Student: The target is diamine N-acetyltransferase from Actinomycetes.

Target sequence: MGSPAVHLREITDDNREAVRALRVRRDQKQFVASVSKSLKEAAKTPEANPWYRAVYRGDEPVGFVMLAWKPPAGPFTGRHFLWRLLVDKRYQRRGIGREALAQVAALVRADGATELLTSYEPGDGEPWPFYRKFGFEPTGEIDDGEIVLRLTFPAG

Starting binder: MADFLDLTEEERFEAYLEQYEMLRERAYVEGDEEAARVLRRYRAYARKHNPTFYAFIKEEFGLR

Here is the predicted structure of the unmutated complex.
Amino acid sequence: MGSPAVHLREITDDNREAVRALRVRRDQKQFVASVSKSLKEAAKTPEANPWYRAVYRGDEPVGFVMLAWKPPAGPFTGRHFLWRLLVDKRYQRRGIGREALAQVAALVRADGATELLTSYEPGDGEPWPFYRKFGFEPTGEIDDGEIVLRLTFPAG
Amino acid sequence: MADFLDLTEEERFEAYLEQYEMLRERAYVEGDEEAARVLRRYRAYARKHNPTFYAFIKEEFGLR
């Protein structure tokens, strides 16, 4: 049996500071924006229709996830795009990122989507091996230097 | 992002190789100039920071 169940919570005044205090490893900072930067970016980009949650394990905030959720215009119009996924360095390598992403994927599928998109900049860190192991595949598209990936949901 | 438990060096290597092969096809078969730039950046990074992978791609595919 692994860690306690992972679940998603809204970010409120009660938990905002604790969620903003989460930090990735030093070698990940150039690939993963902090929670504070992500929340600021979301506030400045309403046209992306940002959607975000804190990731919890039990009563402890341990990560953060943000999507562009079917924006009405722009490059991700009508699509679900994984924009940010981070797990605090103290809690990494425990399957939390995988579980959080699985729960996000389930919500996206329940919203009627056939896929979840993301992208990454090649050459640094481990974003692609993580996404590949989760089940993402390249679409063949390269967007502004980033390789676009797709997680396809089974019919049914 | 690197928060899967038990990502092995083999799994990482296979992922990097798969991506390198895709970029090569896009760059050299399809003539995609952006893919070519990304491929060169990937190769330059590997030369400095992932010498095992760099040695493999040099031997397997040559350097163009």
């Amino acid at each position: 049996m692994g860690s306690p169940a992972v679940h998603l919570r809204e970010i409120t005044d009660d938990n905002r500071e604790a969620v903003r205090a989460l930090r990735v490893r030093r070698d990940q900072k150039q690939f993963v924006a902090s929670v504070s930067k992500s929340l600021k970016e979301a506030a400045k980009t309403p046209e992306a229709n940002p959607w975000y949650r804190a990731v919890y394990r039990g009563d402890e905030p341990v990560g953060f996830v943000m999507l562009a959720w079917k924006p009405p215009a722009g490059p991700f119009t009508g699509r679900h795009f994984l924009w940010r996924l981070l797990v605090d360095k103290r809690y990494q390598r425990r399957g939390i990122g995988r579980e959080a992403l699985a729960q996000v994927a389930a919500l996206v599928r329940a919203d009627g989507a056939t896929e979840l998109l993301t992208s990454y900049e090649p050459g640094d860190g481990e974003p692609w091996p993580f996404y590949r192991k989760f089940g993402f595949e390249p679409t063949g598209e390269i967007d502004d230097g980033e390789i676009v990936l797709r997680l396809t949901f089974p019919a049914g | 992002m690197a928060d899967f438990l038990d990502l092995t060096e083999e799994e990482r290597f296979e992922a990097y190789l798969e991506q390198y092969e895709m970029l090569r096809e896009r760059a050299y078969v399809e003539g995609d100039e952006e893919a070519a730039r990304v491929l060169r950046r990937y190769r330059a990074y590997a030369r400095k920071h992932n010498p095992t992978f760099y040695a493999f791609i040099k031997e397997e595919f040559g350097l163009r």

Tutor: Every structure here, and every gain or loss of binding, is a computed prediction that no measurement has confirmed.

Student: What happens when binder Leu7 goes to Val?

Tutor: The mutation is predicted to be beneficial, and this design becomes the reference, the best so far. In the loop before the first helix, valine rests against target Pro129 and Lys133, just as leucine does. The shorter side chain may fit more comfortably, but the contacts don't explain the gain.

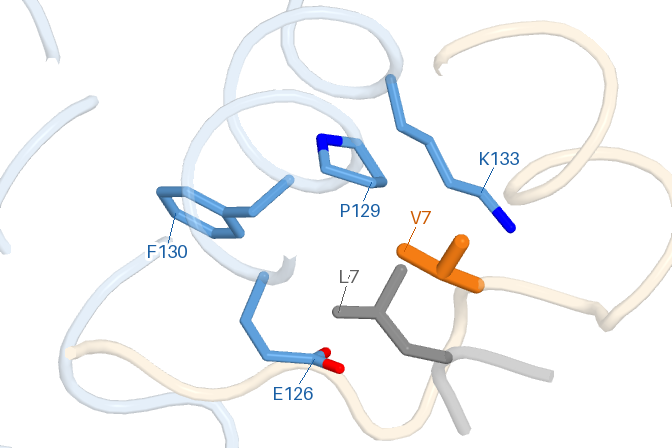
Leu7 to Val near target Pro129, Phe130 and Lys133, with the old side chain gray, the new one orange and the target's residues blue. Throughout, dashed lines are the polar contacts of just the one model drawn; the text follows the consensus of the predictions, so the two can differ.

Student: And Asp6 to Ser together with Leu23 to Tyr?

Tutor: Predicted binding is greatly reduced, so the reference stays. Ser6 preserves the loop's backbone hydrogen bond to target Lys133. In the first helix, Tyr23 keeps leucine's contact with target Ile147 and adds Ile142, while binder Gln19 loses its packing against target Tyr120 and Ile147. The ring may crowd this patch, though this step cannot separate the two mutations.

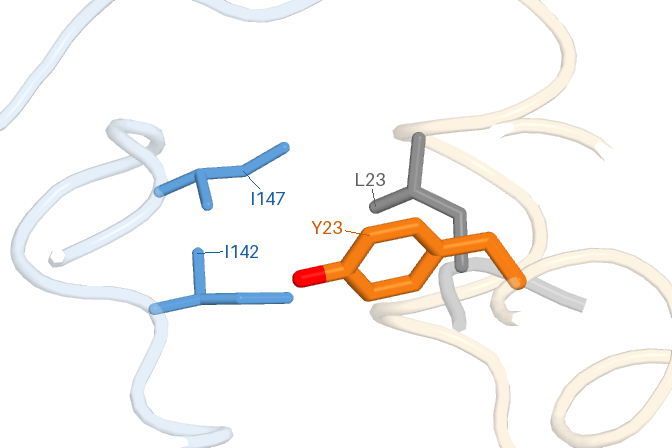
Leu23 to Tyr beside target Ile142 and Ile147.

Student: What about Gln19 to Met?

Tutor: Predicted affinity is higher, and Met19 joins the reference. Glutamine, in the first helix, hydrogen-bonds to target Tyr120 and lies against that ring, Trp128 and Ile147. Methionine gives up the bond, keeps those neighbors and reaches target Pro138 too. Such a greasy pocket probably suits a flexible nonpolar chain better than an amide, which is costly to strip of water.

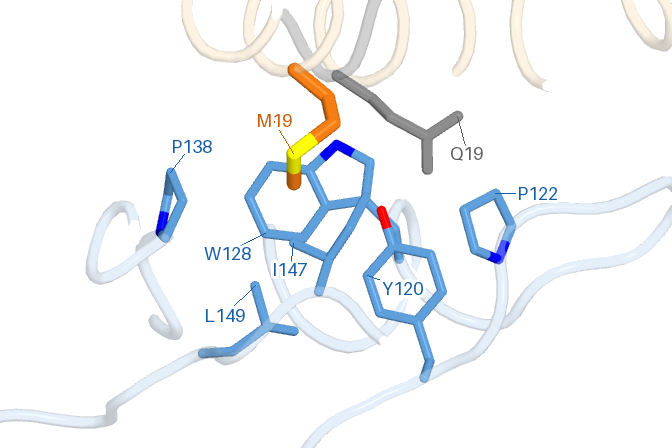
Gln19 to Met among target Tyr120, Trp128, Pro138 and Ile147.

Student: How do Ala15 to Ile and Arg41 to Lys fare together?

Tutor: They come out far behind in the prediction, and neither is kept. Ile15, in the first helix, retains alanine's contact and backbone hydrogen bond with target Trp128 but trades Pro129 for Arg132. Binder Val7 and Arg12 also lose touch with that proline, as though the branched side chain were wedging the surfaces apart. In the second helix, Lys41 keeps the salt bridge to target Glu121 but not arginine's packing. Either mutation could contribute.

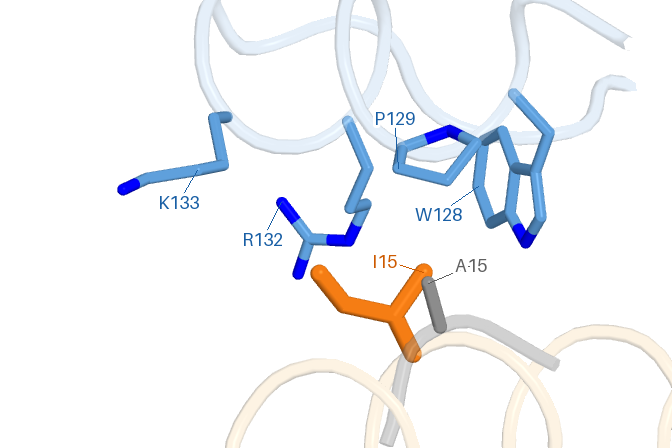
Ala15 to Ile near target Trp128, Pro129 and Arg132.

Student: Then what does Arg41 to Lys do alone?

Tutor: It is predicted to be neutral, and Arg41 stays. Lysine only grazes target Glu121, so arginine's salt bridge seems to matter little, as is common for ion pairs exposed to water. That points to Ile15 as the likely cause of the previous loss.

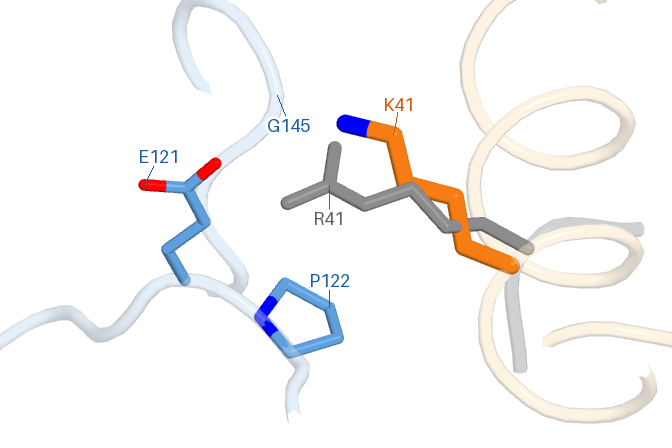
Arg41 to Lys near target Glu121, Pro122 and Gly145.

Student: What comes of Val38 to Trp?

Tutor: That design is expected to be a weaker binder and is set aside. Valine, in the second helix, nestles against target Ile142, Gly145 and Ile147. Tryptophan adds Glu121, Pro122 and a hydrogen bond to the Gly145 backbone, but loses Ile147. A compact fit beside that isoleucine may be worth more than a wider reach.

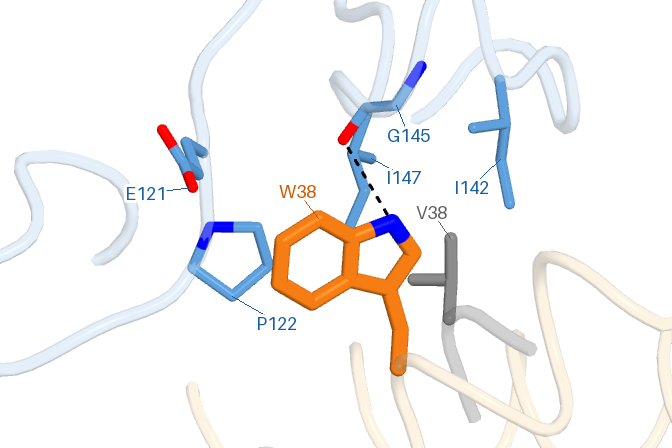
Val38 to Trp among target Glu121, Pro122, Ile142, Gly145 and Ile147.

Student: And Arg12 to Ile?

Tutor: Predicted binding is unchanged, so Arg12 remains. Either side chain leans from the first helix onto target Pro129, a contact that carbon atoms can supply without any charge.

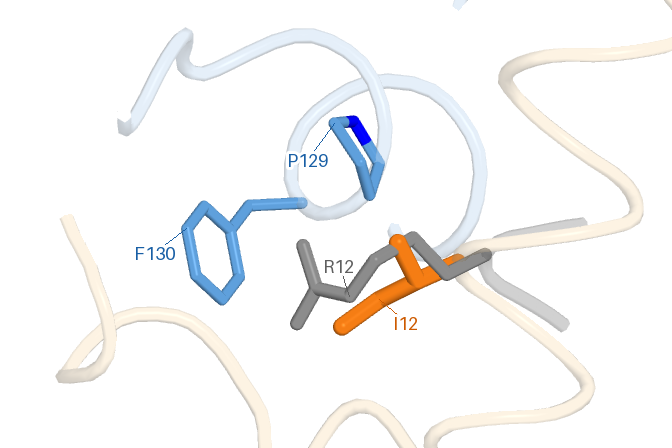
Arg12 to Ile near target Pro129 and Phe130.

Student: What about Ala15 to Arg with His49 to Lys?

Tutor: Predicted affinity is much lower, and both are dropped. Arg15 keeps its hold on target Trp128 and Pro129 but brings a positive charge close to target Arg132. In the second helix, Lys49 loses histidine's contact with target Asp124 and finds no lasting partner. Repulsion and crowding at position 15 are plausible, but the blame cannot be divided.

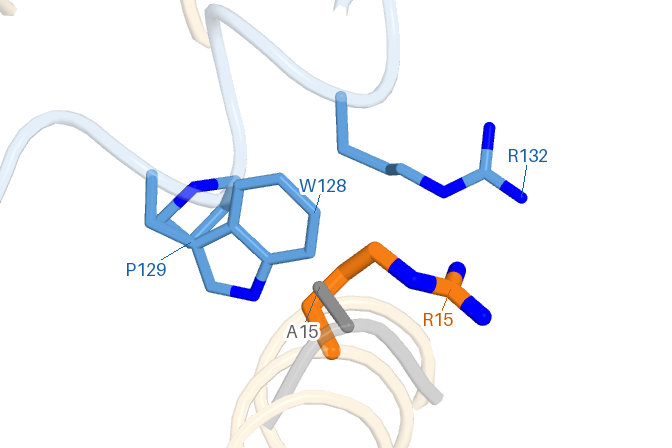
Ala15 to Arg beside target Trp128, Pro129 and Arg132.

Student: How does Tyr45 to Phe turn out?

Tutor: It comes out level in the prediction and is not adopted. Both rings extend from the second helix over target Pro122 and Gly123, so the hydroxyl appears dispensable.

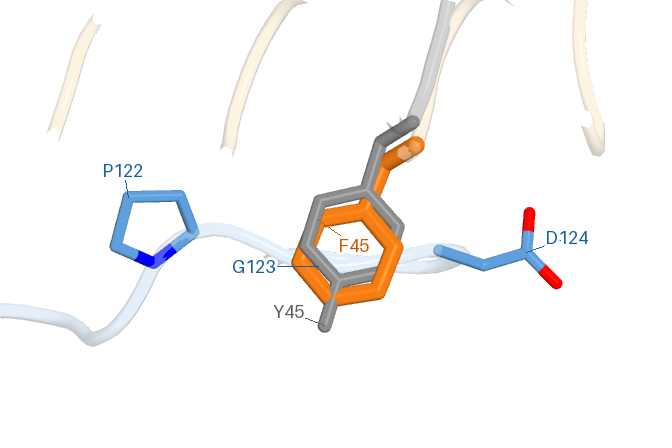
Tyr45 to Phe beside target Pro122, Gly123 and Asp124.

Student: And Glu11 to Asp?

Tutor: Predicted affinity is about the same, leaving Glu11 in place. The shorter acid still touches target Lys133 from the first helix and forms the salt bridge, so either length seems to serve. Binder Glu14 also pairs with target Arg132, to no evident benefit.

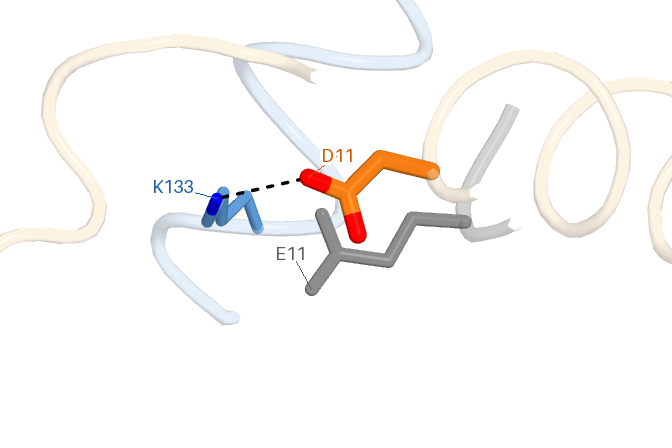
Glu11 to Asp next to target Lys133.

Student: What happens with Arg12 to Lys plus Tyr45 to Leu?

Tutor: Predicted binding is improved, and both enter the reference alongside Val7 and Met19. Lys12 meets target Pro129 as arginine does, and Leu45 covers target Pro122 and Gly123 as tyrosine does. With the same partners, the contacts offer no explanation, and neither mutation can be credited alone.

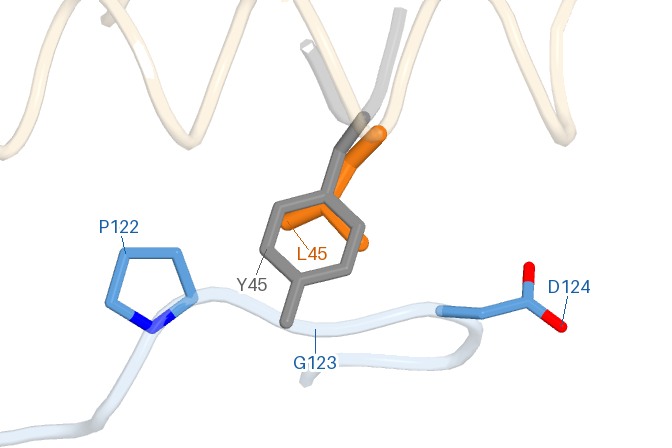
Tyr45 to Leu beside target Pro122, Gly123 and Asp124.

Student: What does Glu34 to Tyr do?

Tutor: It is predicted to be neutral, so the reference holds. Glutamate, in the second helix, touches target Ile142 and hydrogen-bonds to the backbone of Asp144 and Gly145. Tyrosine keeps only Ile142. Perhaps those bonds add little, or the ring makes up for them.

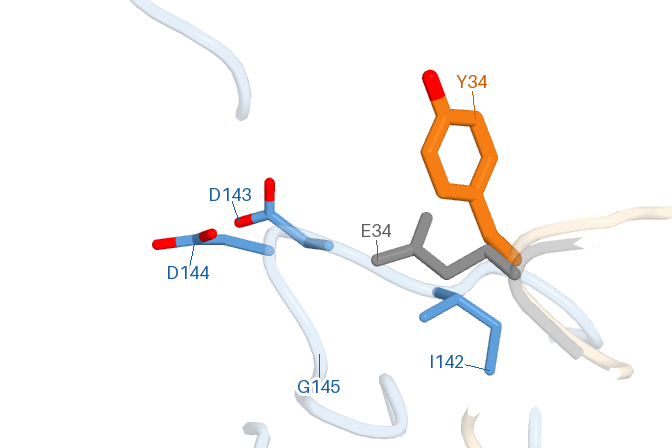
Glu34 to Tyr near target Ile142, Asp144 and Gly145.

Student: And Val7 to Ile?

Tutor: The two tie in the prediction, and Val7 stays. In the current reference valine touches target Pro129, while isoleucine also reaches Lys133. Both branch next to the backbone, unlike leucine, so shape may matter more here than size.

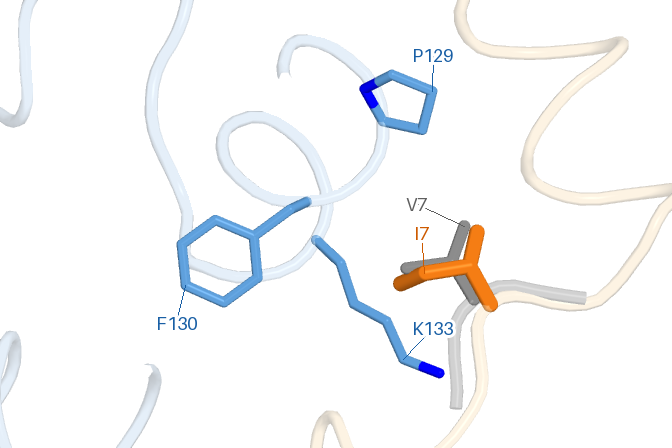
Val7 to Ile near target Pro129, Phe130 and Lys133.

Student: How about Ala2 to Tyr?

Tutor: Predicted binding is essentially unchanged, and the mutation is left out. Alanine merely brushes target Gln28, whereas tyrosine settles against target Val32, Leu85, Pro127 and Tyr131. Pinning down a mobile chain end may cost as much as the new contacts return.

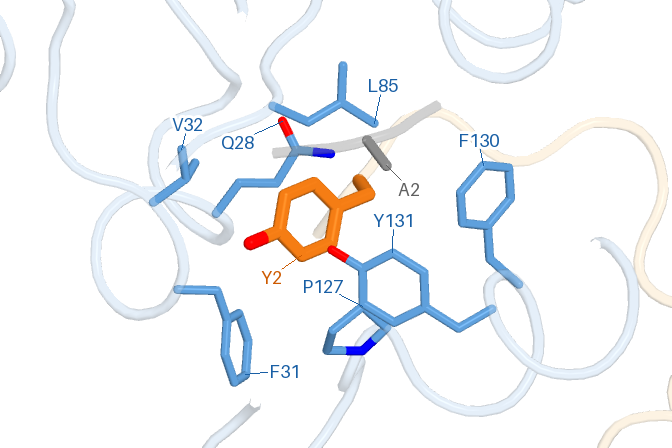
Ala2 to Tyr among target Gln28, Val32, Leu85, Pro127 and Tyr131.

Student: What of Tyr42 to Trp with His49 to Ser?

Tutor: The pair is predicted to be deleterious and is discarded. In the second helix, Tyr42 touches target Pro122 and Glu126 and hydrogen-bonds to the latter; tryptophan keeps only Pro122. Ser49 still meets target Asp124, but binder Leu45 comes away from target Pro122 and Gly123. The larger ring may unsettle this stretch, though the serine could share responsibility.

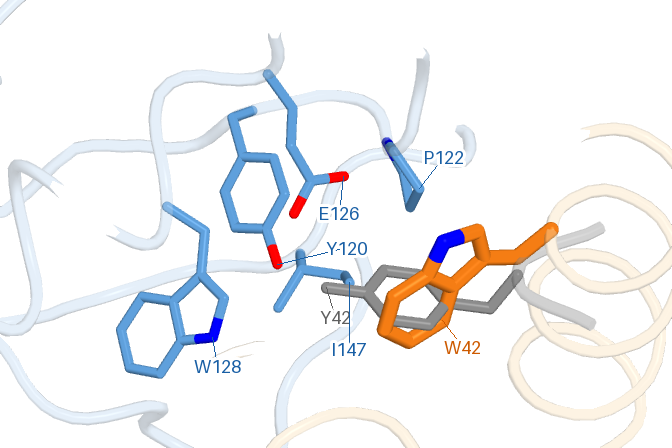
Tyr42 to Trp near target Tyr120, Pro122 and Glu126.

Student: What does Leu23 to Tyr do by itself?

Tutor: It is expected to make a far weaker binder, so Leu23 stays. Tyrosine leaves target Ile147 for Gly140 and Ile142. Binder Glu34 loses its hydrogen bond to the target's Asp144 backbone, and binder Val38 its contact with target Gly145. The ring seems too bulky for this spot, which could also account for the earlier loss alongside Ser6.

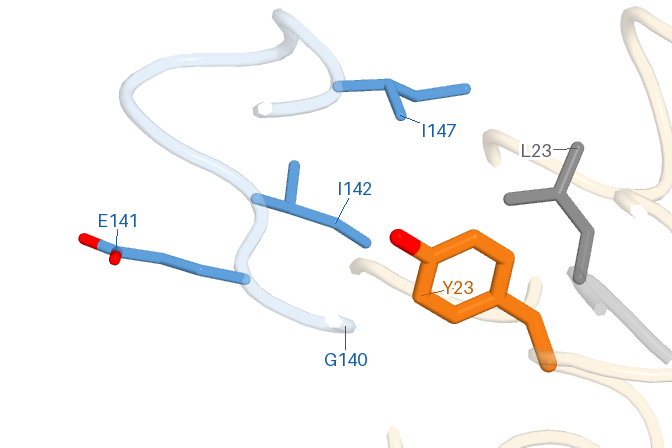
Leu23 to Tyr near target Gly140, Ile142 and Ile147.

Student: And Arg41 to Lys in the current reference?

Tutor: Predicted affinity is again about the same, and arginine is retained. Here both residues hydrogen-bond to the backbone of target Pro122, and lysine adds a salt bridge to Glu121. Gaining that bridge seems to matter as little as losing it.

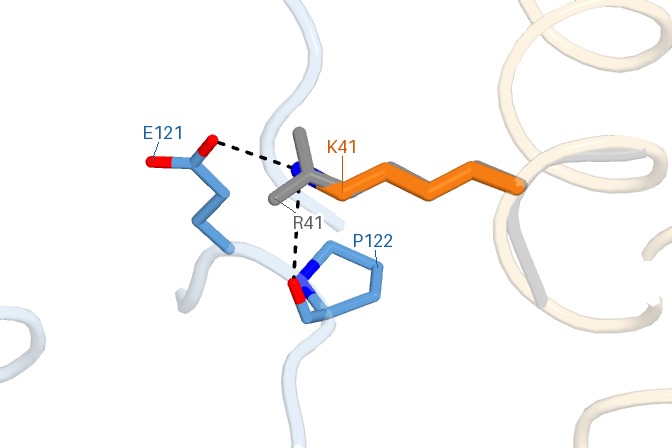
Arg41 to Lys beside target Glu121 and Pro122.

Student: What follows from Phe4 to Tyr?

Tutor: The effect is predicted to be neutral, so Phe4 remains. Phenylalanine, in the opening loop, sits against target Phe130. Tyrosine also meets target Leu85, Val87, Gln92 and Gly97, and hydrogen-bonds to the backbone of Leu85 and Val87. Those bonds may only repay the cost of taking the hydroxyl out of water.

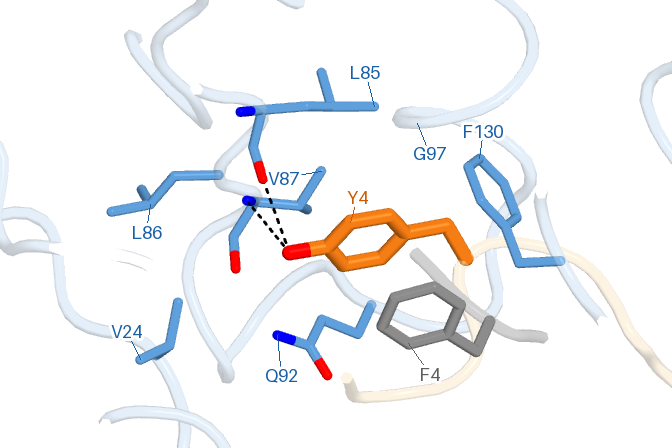
Phe4 to Tyr among target Leu85, Val87, Gln92, Gly97 and Phe130.

Student: And Lys12 to Leu?

Tutor: It comes out behind in the prediction, and Lys12 is kept. Both touch target Pro129, although binder Ala15 loses contact with target Arg132, and binder Val38 with target Gly145. Since isoleucine is tolerated in an earlier reference, lost charge alone is a poor explanation, and the cause remains unclear.

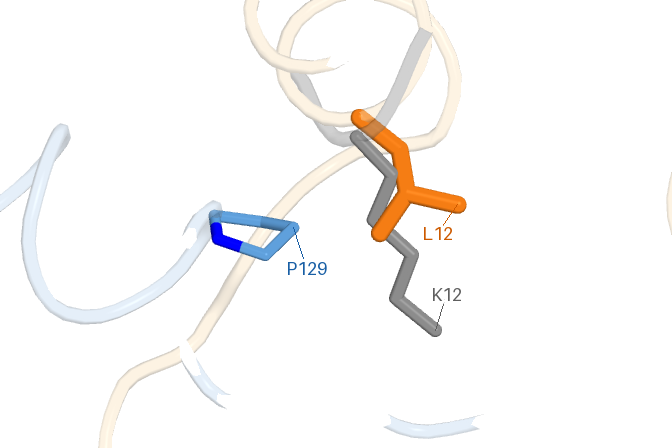
Lys12 to Leu next to target Pro129.

Student: Which design is best overall?

Tutor: The one carrying Leu7 to Val, Arg12 to Lys, Gln19 to Met and Tyr45 to Leu. Its predicted affinity is far higher than the starting binder's, and its interface is modelled with confidence.

Final binder: MADFLDVTEEEKFEAYLEMYEMLRERAYVEGDEEAARVLRRYRALARKHNPTFYAFIKEEFGLR

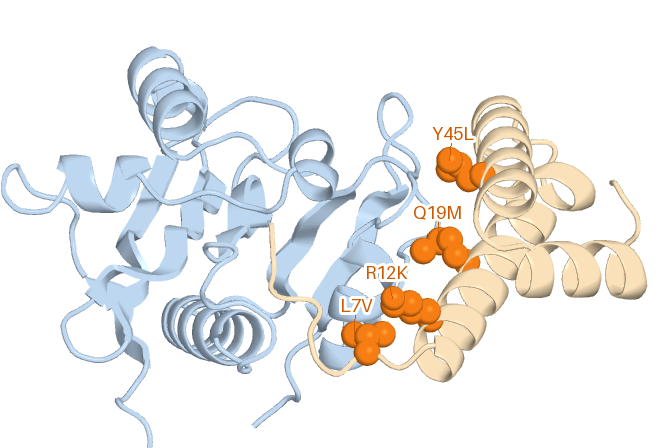
The whole final complex, with the target pale blue, the binder pale orange and the side chains that differ from the start as orange spheres.

Student: So what does this target want from a binder?

Tutor: The predictions favor a snug nonpolar center: methionine at binder position 19, in the pocket of target Tyr120, Trp128, Pro138 and Ile147, with Leu23 and Val38 also against Ile147. Beside target Trp128 and Pro129, they favor keeping the small Ala15, and valine or isoleucine at binder position 7. Binder Lys12 and Leu45 are favored as a pair, and Tyr42, bonded to target Glu126, seems worth preserving.

The edges are more forgiving. Either acid at binder position 11 pairs with target Lys133, either arginine or lysine serves at 41, and tyrosine at 2, 4 or 34 brings no predicted gain. The predictions argue against tyrosine at 23, tryptophan at 38, leucine at 12 and probably bulk at 15, with weaker evidence against a positive charge near target Arg132 or tryptophan at 42. Overall, they favor side chains that fit the available space over those that simply touch more of the target.